The binder covers a largely helical surface of NrdR, a transcriptional repressor from Listeria monocytogenes serotype 4b. Nonpolar side chains line much of this surface, with lysines, arginines and glutamates among them. The starting design, a 79-residue minibinder, meets it with several strands and a long, acidic loop. All structures and effects on binding described here are computed rather than measured, and may be mistaken.

Target sequence: MRCPTCQYNGTRVVDSRPADDGNSIRRRRECEKCGFRFTTFEKVEESPLIVVKKDGAREEFAREKVRRGLIRACEKRPVSAEQIEEIVNEVERELRNIGDSEIASDLIGEKVMNKLANLDEVAYVRFASVYRQFKDISVFVEELKDLMEKNKDR

Starting binder: MKLTIKPVPNYEVEPYEELDFDFDDDDPDDENFRVFFTDDPNIVKLIFRENDDIDLHVFVVFSPGEITVIIQTVRRRHR

The predicted pose of the binder on its target:
């Protein structure tokens, strides 16, 4: 690794420790030429997750878009900011665990709806209605019946 | 859990704001189906365009143990 002070391409690790609850490695490094000491963090590289939209357009997955949609769907509902953030984290994690670099936009919405169905029925219907844009009322009624079957024990 | 569906020609609940999301913007705007917030956080309003002359205004009312779907037929005015 190149020294940040003298630009010599030769540094050695003098100490390593787990950081960020084991998600990174904190290293103390020393330049072999000038002796300058500095700290680096090693993390698993995350490749961009590409969303393929229904029209074929591609854009990078933006967790902020998912968060904003959840905030809107949960407006005036008894859903905390922590619950929303947890859904965002779980959805992103599940999408990255598929192992593909590209995912269909439909998959994102389906994962969010699955989380909302267990959390708040009003928020679920708000989100699903915008996301699926039901073509007629009979399709919408079937979705409501499916939601009721999923939550019949509550 | 109970689902009730009924027509109510004069049901009145004020729409608060149309609902949209950034991540769900890959479809063109579809005037044939719209979703709204209402004054009551337990009520979701939808509009289905049945044909050029008629809209169905649908109110989904959530209460403990029950979902009620109220359907209002509204004739669209042409200018």
């Amino acid at each position: 690794m190149r020294c940040p002070t003298c630009q010599y391409n030769g540094t050695r690790v003098v100490d390593s420790r787990p950081a960020d609850d084991g998600n990174s490695i904190r290293r103390r490094r020393e330049c072999e030429k000038c002796g300058f000491r500095f700290t680096t963090f090693e993390k698993v590289e995350e490749s961009p997750l590409i969303v393929v939209k229904k029209d074929g357009a591609r854009e990078e997955f933006a967790r902020e878009k998912v968060r904003r949609g959840l905030i809107r769907a949960c407006e005036k509902r008894p859903v905390s900011a922590e619950q929303i953030e947890e859904i965002v984290n779980e959805v992103e994690r599940e999408l990255r665990n598929i192992g593909d670099s590209e995912i269909a936009s439909d998959l994102i919405g389906e994962k969010v709806m699955n989380k909302l169905a267990n959390l708040d029925e009003v928020a679920y219907v708000r989100f699903a209605s915008v996301y699926r844009q039901f073509k007629d009322i009979s399709v919408f009624v079937e979705e409501l019946k499916d939601l009721m079957e999923k939550n019949k024990d509550r | 859990m109970k689902l009730t569906i009924k027509p109510v020609p004069n049901y009145e609940v004020e729409p608060y704001e149309e609902l949209d999301f950034d991540f769900d913007d890959d479809d063109p705007d579809d005037e044939n189906f719209r979703v709204f917030f209402t004054d009551d956080p337990n009520i979701v309003k939808l509009i289905f365009r049945e044909n050029d002359d008629i809209d169905l205004h649908v109110f989904v009312v959530f209460s403990p143990g029950e979902i009620t779907v109220i359907i209002q037929t509204v004739r669209r005015r042409h200018r």

Each round applies several swaps to the baseline, the best design so far. Residues belong to the binder unless marked as the target's or NrdR's.

## Round 1: Two loop aspartates

D25G+D30N+I70Y ranks slightly higher than the start and becomes the baseline. Glycine gives up the salt bridge from D25 to target K53, while N30 and Y70 make no lasting contact. Elsewhere in the loop, F23 gains target V112 and D22 loses its salt bridge to target R68. A more flexible, less acidic loop may settle better, but no single swap can be credited.

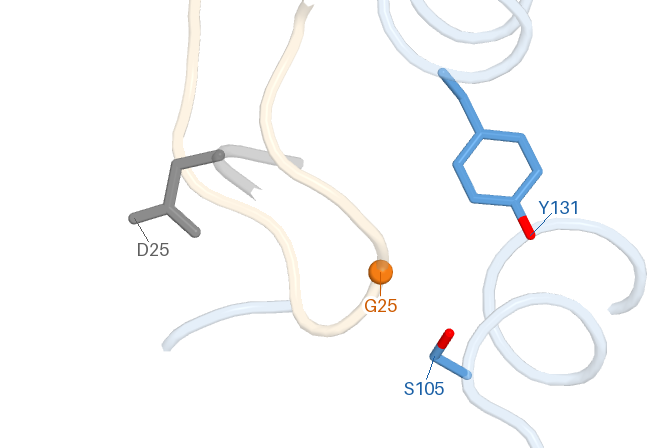
D25G near target S105 and Y131, with the old binder overlaid on the new pose, the old side chain gray, the new residue orange and target residues blue. Here and below, any dashes link polar atoms that lie close in one sampled model; the text counts only contacts that most of the models share.

## Round 2: Positions 16 and 37

With Y16E+F37L+Y70I+R77K, computed binding is essentially unchanged, so the baseline stays. E16 forms a salt bridge with target K76, which tyrosine only grazed. The smaller L37 keeps target E75 and R126 but loses target R72. These gains and losses may cancel.

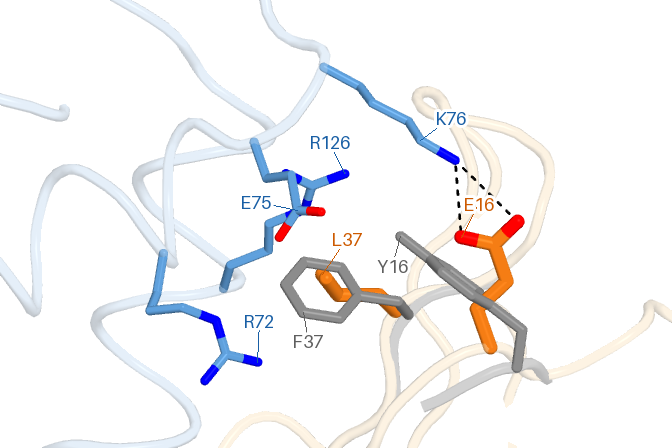
F37L and Y16E with target R72, E75, K76 and R126.

## Round 3: Into the long loop

E17Y+L19I+D26E ranks slightly lower and is dropped. Y17 replaces a like-charge approach to target E75 with a hydrogen bond, but forfeits the salt bridge to target R72. I19 also loses that arginine, which leucine reached. D20 picks up a salt bridge to it, perhaps too little to compensate.

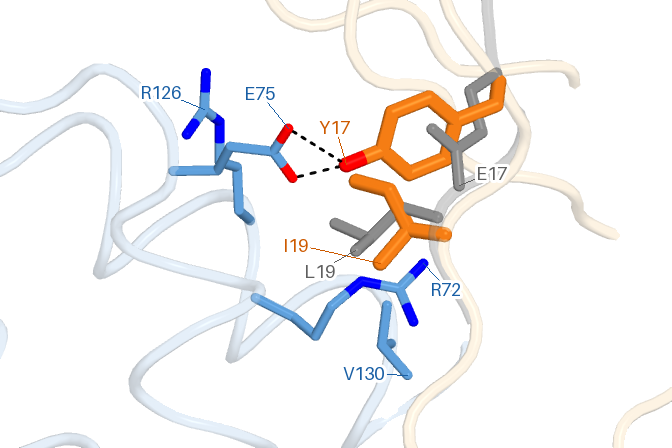
L19I and E17Y with target R72, E75, R126 and V130.

## Round 4: Added loop charge

Computed binding goes down with E18Y+G25D+P28D+Y70I. Y18 gains a backbone hydrogen bond to target R72, and D25 touches target K54, but this aspartate also lies near the target's acidic D55. F23 loses target G109 and V112. Repulsion and a shifted loop could explain the decline, and the baseline is retained.

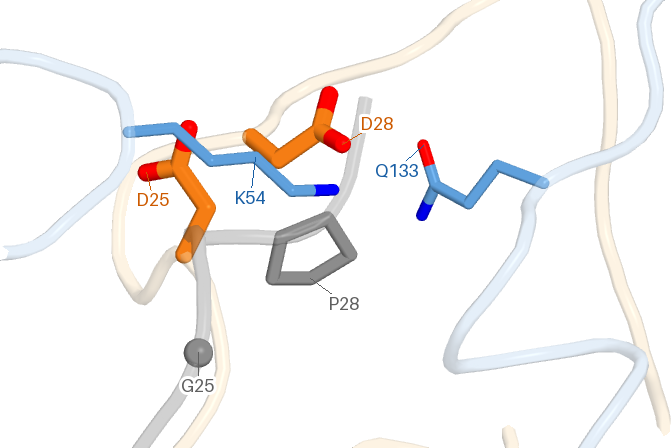
G25D and P28D with target K54 and Q133, the old binder overlaid on the new pose.

## Round 5: Strand side chains

F37L+V44I+R75P ranks higher and is carried forward. Where valine only brushed the surface, I44 uses its extra carbon to rest against target V122, V125 and R126. L37 again gives up target R72, and P75 has no lasting contact. Since F37L was also in the neutral round 2, fuller packing at 44 is the likeliest cause, though it is not isolated.

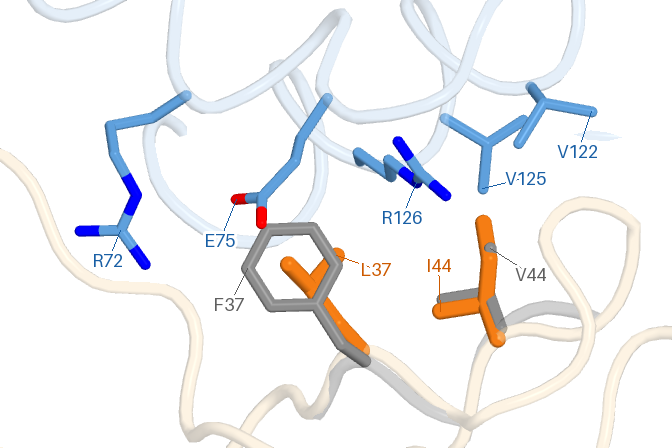
F37L and V44I with target R72, E75, V122, V125 and R126.

## Round 6: Two prolines

P15N+E18L+D26N+P28G sends computed binding far down and is discarded. L18 keeps the backbone hydrogen bond to target R72, and N26 adds a hydrogen bond to target Q133, so contacts at the swapped sites do not explain the fall. Removing two prolines may loosen the chain, which would fit the loss of the bonds from Y16 to target E75 and from E17 to target R72.

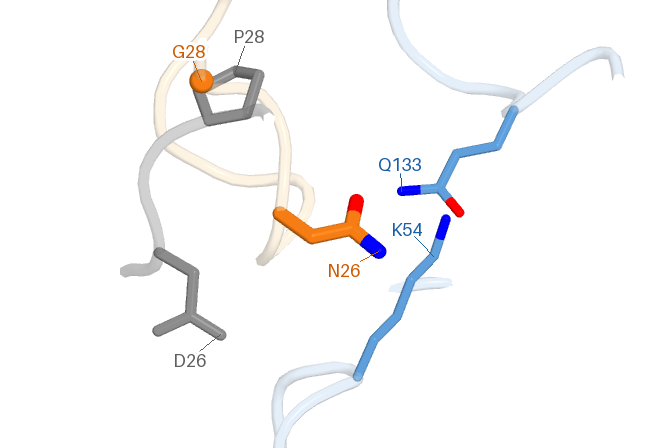
D26N and P28G with target K54 and Q133, the old binder overlaid on the new pose.

## Round 7: Shorter side chains

E18L+D20G+I44V+I71A ranks far below the baseline. L18 now lies against target R72, R126 and V130, and the G20 backbone bonds to target R72. However, V44 nearly lets go of the patch that isoleucine filled, and A71 scarcely reaches target I137. Thinning two nonpolar contacts at once probably outweighs the gains.

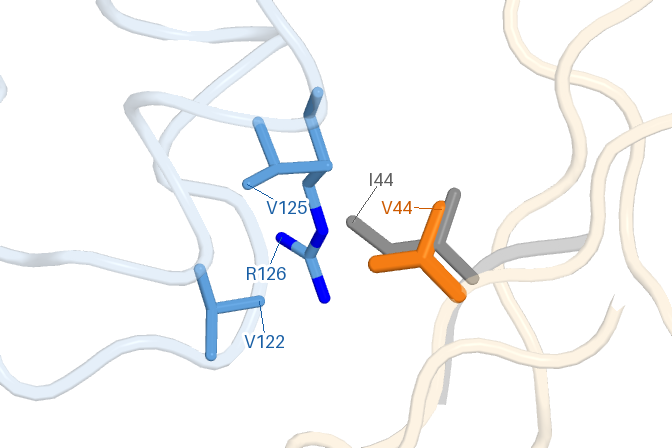
I44V with target V122, V125 and R126.

## Round 8: Exchanging leucine and phenylalanine

After F33L+L37F+I44V, computed binding goes down, and the baseline stands. L33 keeps the ring's partners, target S129, Q133 and F134, while F37 regains target R72. V44 holds only target R126, so the loss of NrdR's V122 and V125 is a plausible cause. F23 also slips off target F127.

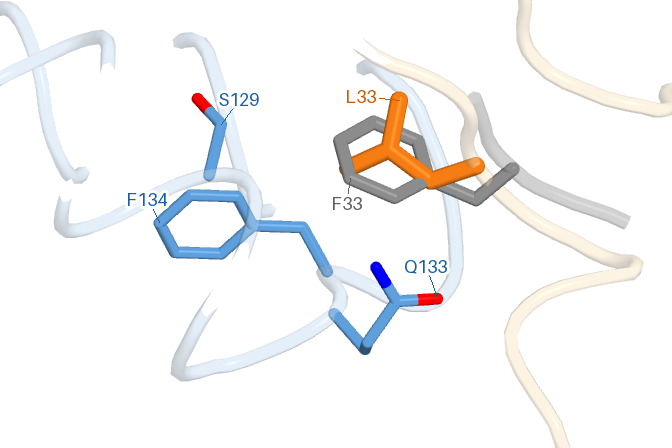
F33L with target S129, Q133 and F134.

## Round 9: Positions 3, 25 and 62

L3M+G25D+F62D ranks far lower and is not kept. M3 trades target M148 for target V141, and D25 restores the salt bridge to target K53. F62 had covered target E121, V122 and V125, whereas aspartate loses the last of these and brings negative charge beside the first. That mismatch probably accounts for much of the drop.

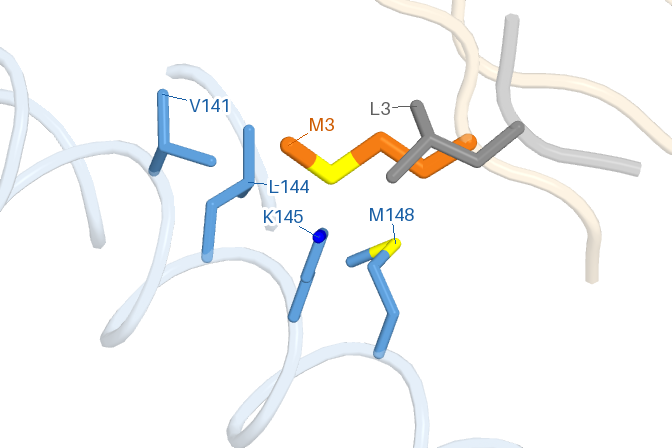
L3M with target V141, L144, K145 and M148.

## Round 10: A ring at 19

Computed binding falls below the baseline with L19F+N30D+I44V. F19 keeps leucine's partners and adds target A73, while position 30 stays off the interface. V44 again loses target V122 and V125, and Y16 loses its hydrogen bond to target E75. The extra loop contact apparently cannot make up for these.

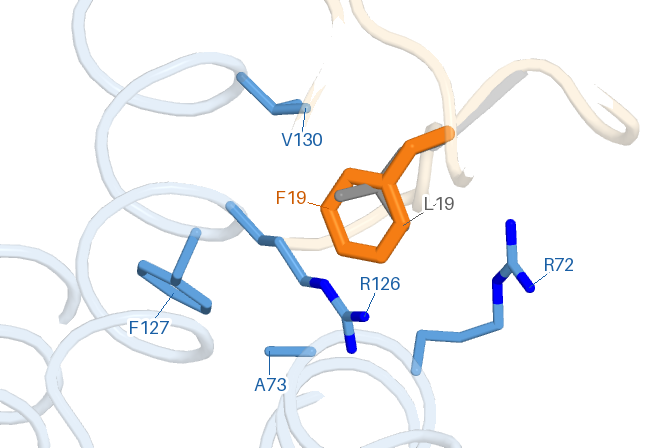
L19F with target R72, A73, R126, F127 and V130.

## Round 11: Redistributing rings

Y16Q+I44F+F48L ranks lower and is set aside. Q16 lacks tyrosine's hydrogen bond to target E75. F44, although larger than isoleucine, misses target V122, suggesting that shape matters here as well as size. L48 keeps target I137 but no longer spans target D136 and F140. Any of these losses could contribute.

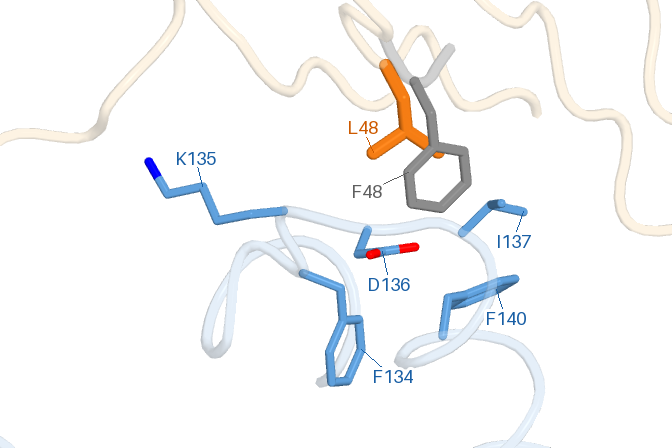
F48L with target F134, K135, D136, I137 and F140.

## Round 12: Moving acidic groups

With P9D+Y16E+E18L+D26N, computed binding goes up slightly, giving a new baseline. E16 exchanges the hydrogen bond to target E75 for a salt bridge to target K76. Neutral N26 settles against target V130 and Q133, where aspartate had no lasting contact. L18 keeps its backbone bond to target R72, and D9 stays off the interface. E18L and D26N also appeared in round 6, so that large drop seems to depend on the proline swaps beside them.

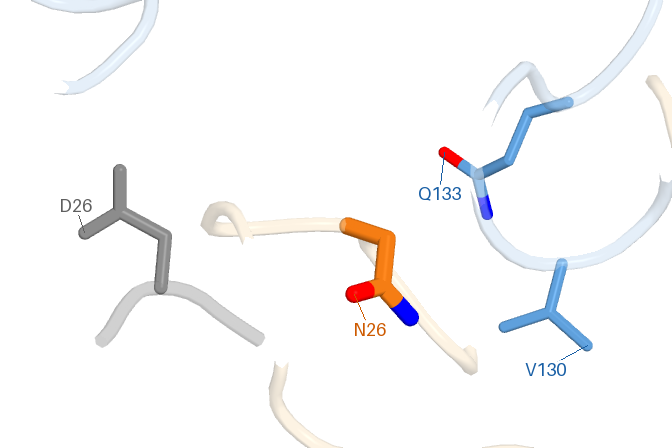
D26N with target V130 and Q133, the old binder overlaid on the new pose.

## Round 13: Polar replacements

F21Q+D24Q+L37D ranks lower, leaving the baseline in place. Q24 moves from target S105 to target V51, E59 and K65 and forms new hydrogen bonds, but Q21 loses the ring's contact with target F127. D37 makes a salt bridge to target R126, which leucine leaned on, while approaching the like-charged target E75. The new polar bonds appear not to repay the lost nonpolar packing.

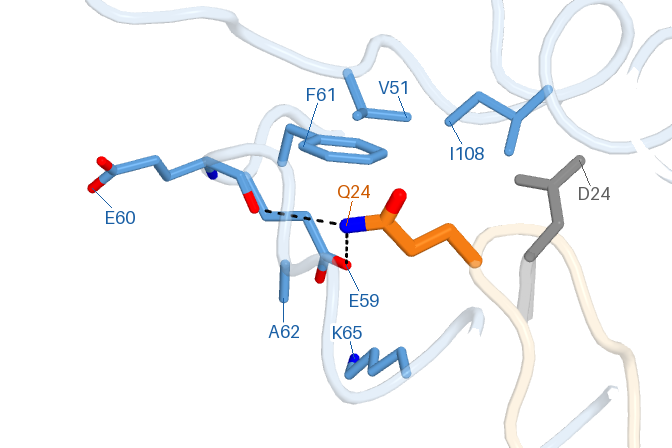
D24Q with target residues including V51, E59, E60 and K65.

## Round 14: Three reversions

L18E+N26D+L37F brings computed binding down and is rejected. D26 gains a salt bridge to target K54 and a backbone bond to target Y131, and F37 regains target R72 and E75. Meanwhile, position 26 leaves target V130, E18 loses the backbone bond to target R72, and D22 loses its salt bridge to target K65. These mixed changes offer no clear explanation.

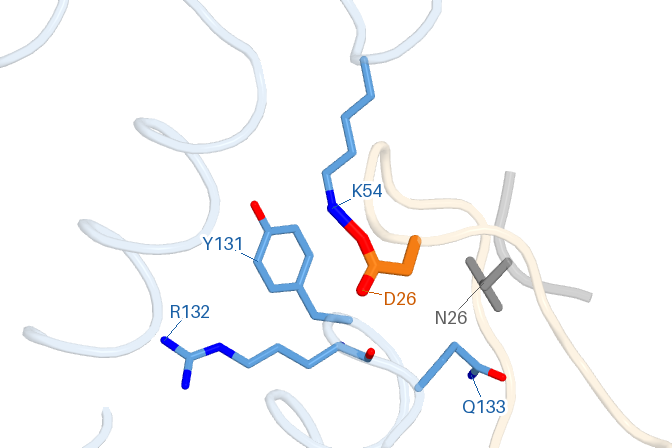
N26D with target K54, Y131, R132 and Q133, the old binder overlaid on the new pose.

## Round 15: Positions 24, 33 and 44

D24H+F33M+I44W ranks far lower than the baseline. H24 leaves target S105 for a broad patch that includes target E59, F61 and K65. Yet M33 loses target S129, and W44, like phenylalanine before it, misses target V122. Tryptophan may be too bulky to let the strands sit close, since P41 also loses its backbone bond to target R77 and F62 parts from target E121.

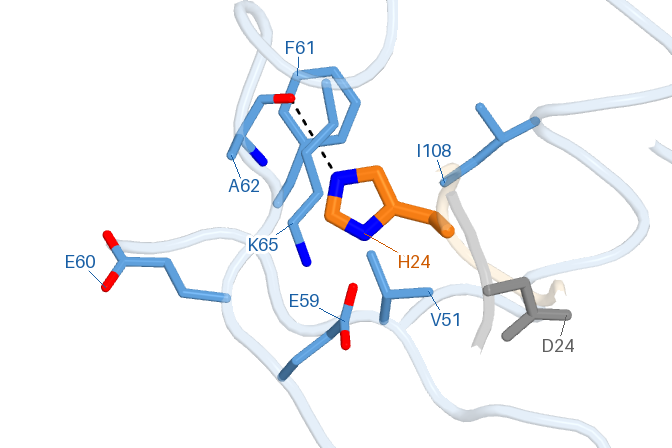
D24H with target residues including V51, E59, F61, A62 and K65.

## Round 16: Valine at 33

Computed binding goes down with N30D+F33V+E50Y+H78R, so the baseline holds. V33 keeps target Q133 and adds a backbone bond to it, but loses target S129 and F134. The other new residues make no lasting contact, which points to the missing ring, although salt bridges also rearrange elsewhere.

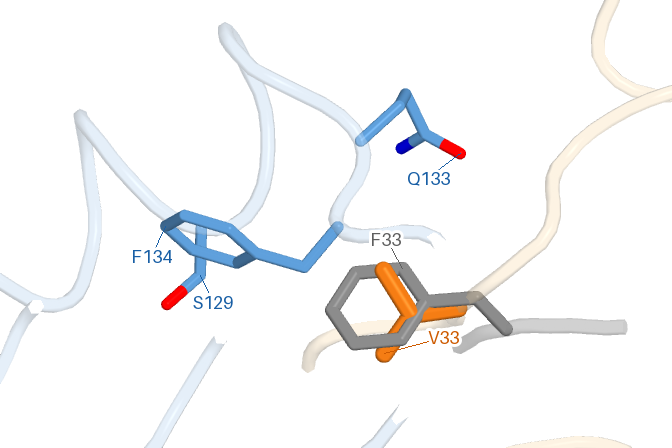
F33V with target S129, Q133 and F134.

## What NrdR wants from a binder

The best design is that of round 12, which ranks far higher than the start and has a confidently predicted interface. It carries P9D+Y16E+E18L+D25G+D26N+D30N+F37L+V44I+I70Y+R75P.

Final binder: MKLTIKPVDNYEVEPEELLDFDFDGNDPDNENFRVFLTDDPNIIKLIFRENDDIDLHVFVVFSPGEITVYIQTVPRRHR

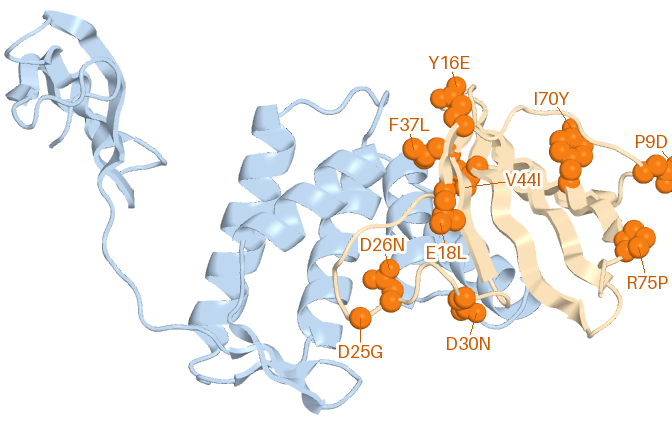
The final complex, with NrdR pale blue, the binder pale orange and side chains that differ from the start as orange spheres.

The predictions favor a closely fitted nonpolar face on the binder's strands, although swaps always came in groups and each preference is an inference. The most consistent is isoleucine at 44, against target V122, V125 and R126: every round replacing it with valine, phenylalanine or tryptophan ranks lower. Leucine suffices at 37. Phenylalanine is favored at 21 against target F127, at 33 against target S129 and F134, at 48 against target F140, and at 62 against target V122 and V125. L3 and I71 extend this face to target M148 and I137, respectively.

Around that core, the favored design pairs E16, E17 and D22 with target K76, R72 and K65, respectively, and has neutral residues at loop positions 25, 26 and 30. The predictions argue against acids at 37 or 62, close to the target's own glutamates, against shrinking the core side chains, and against removing P15 and P28 together. They favor preserving the nonpolar fit over collecting extra loop contacts at its expense.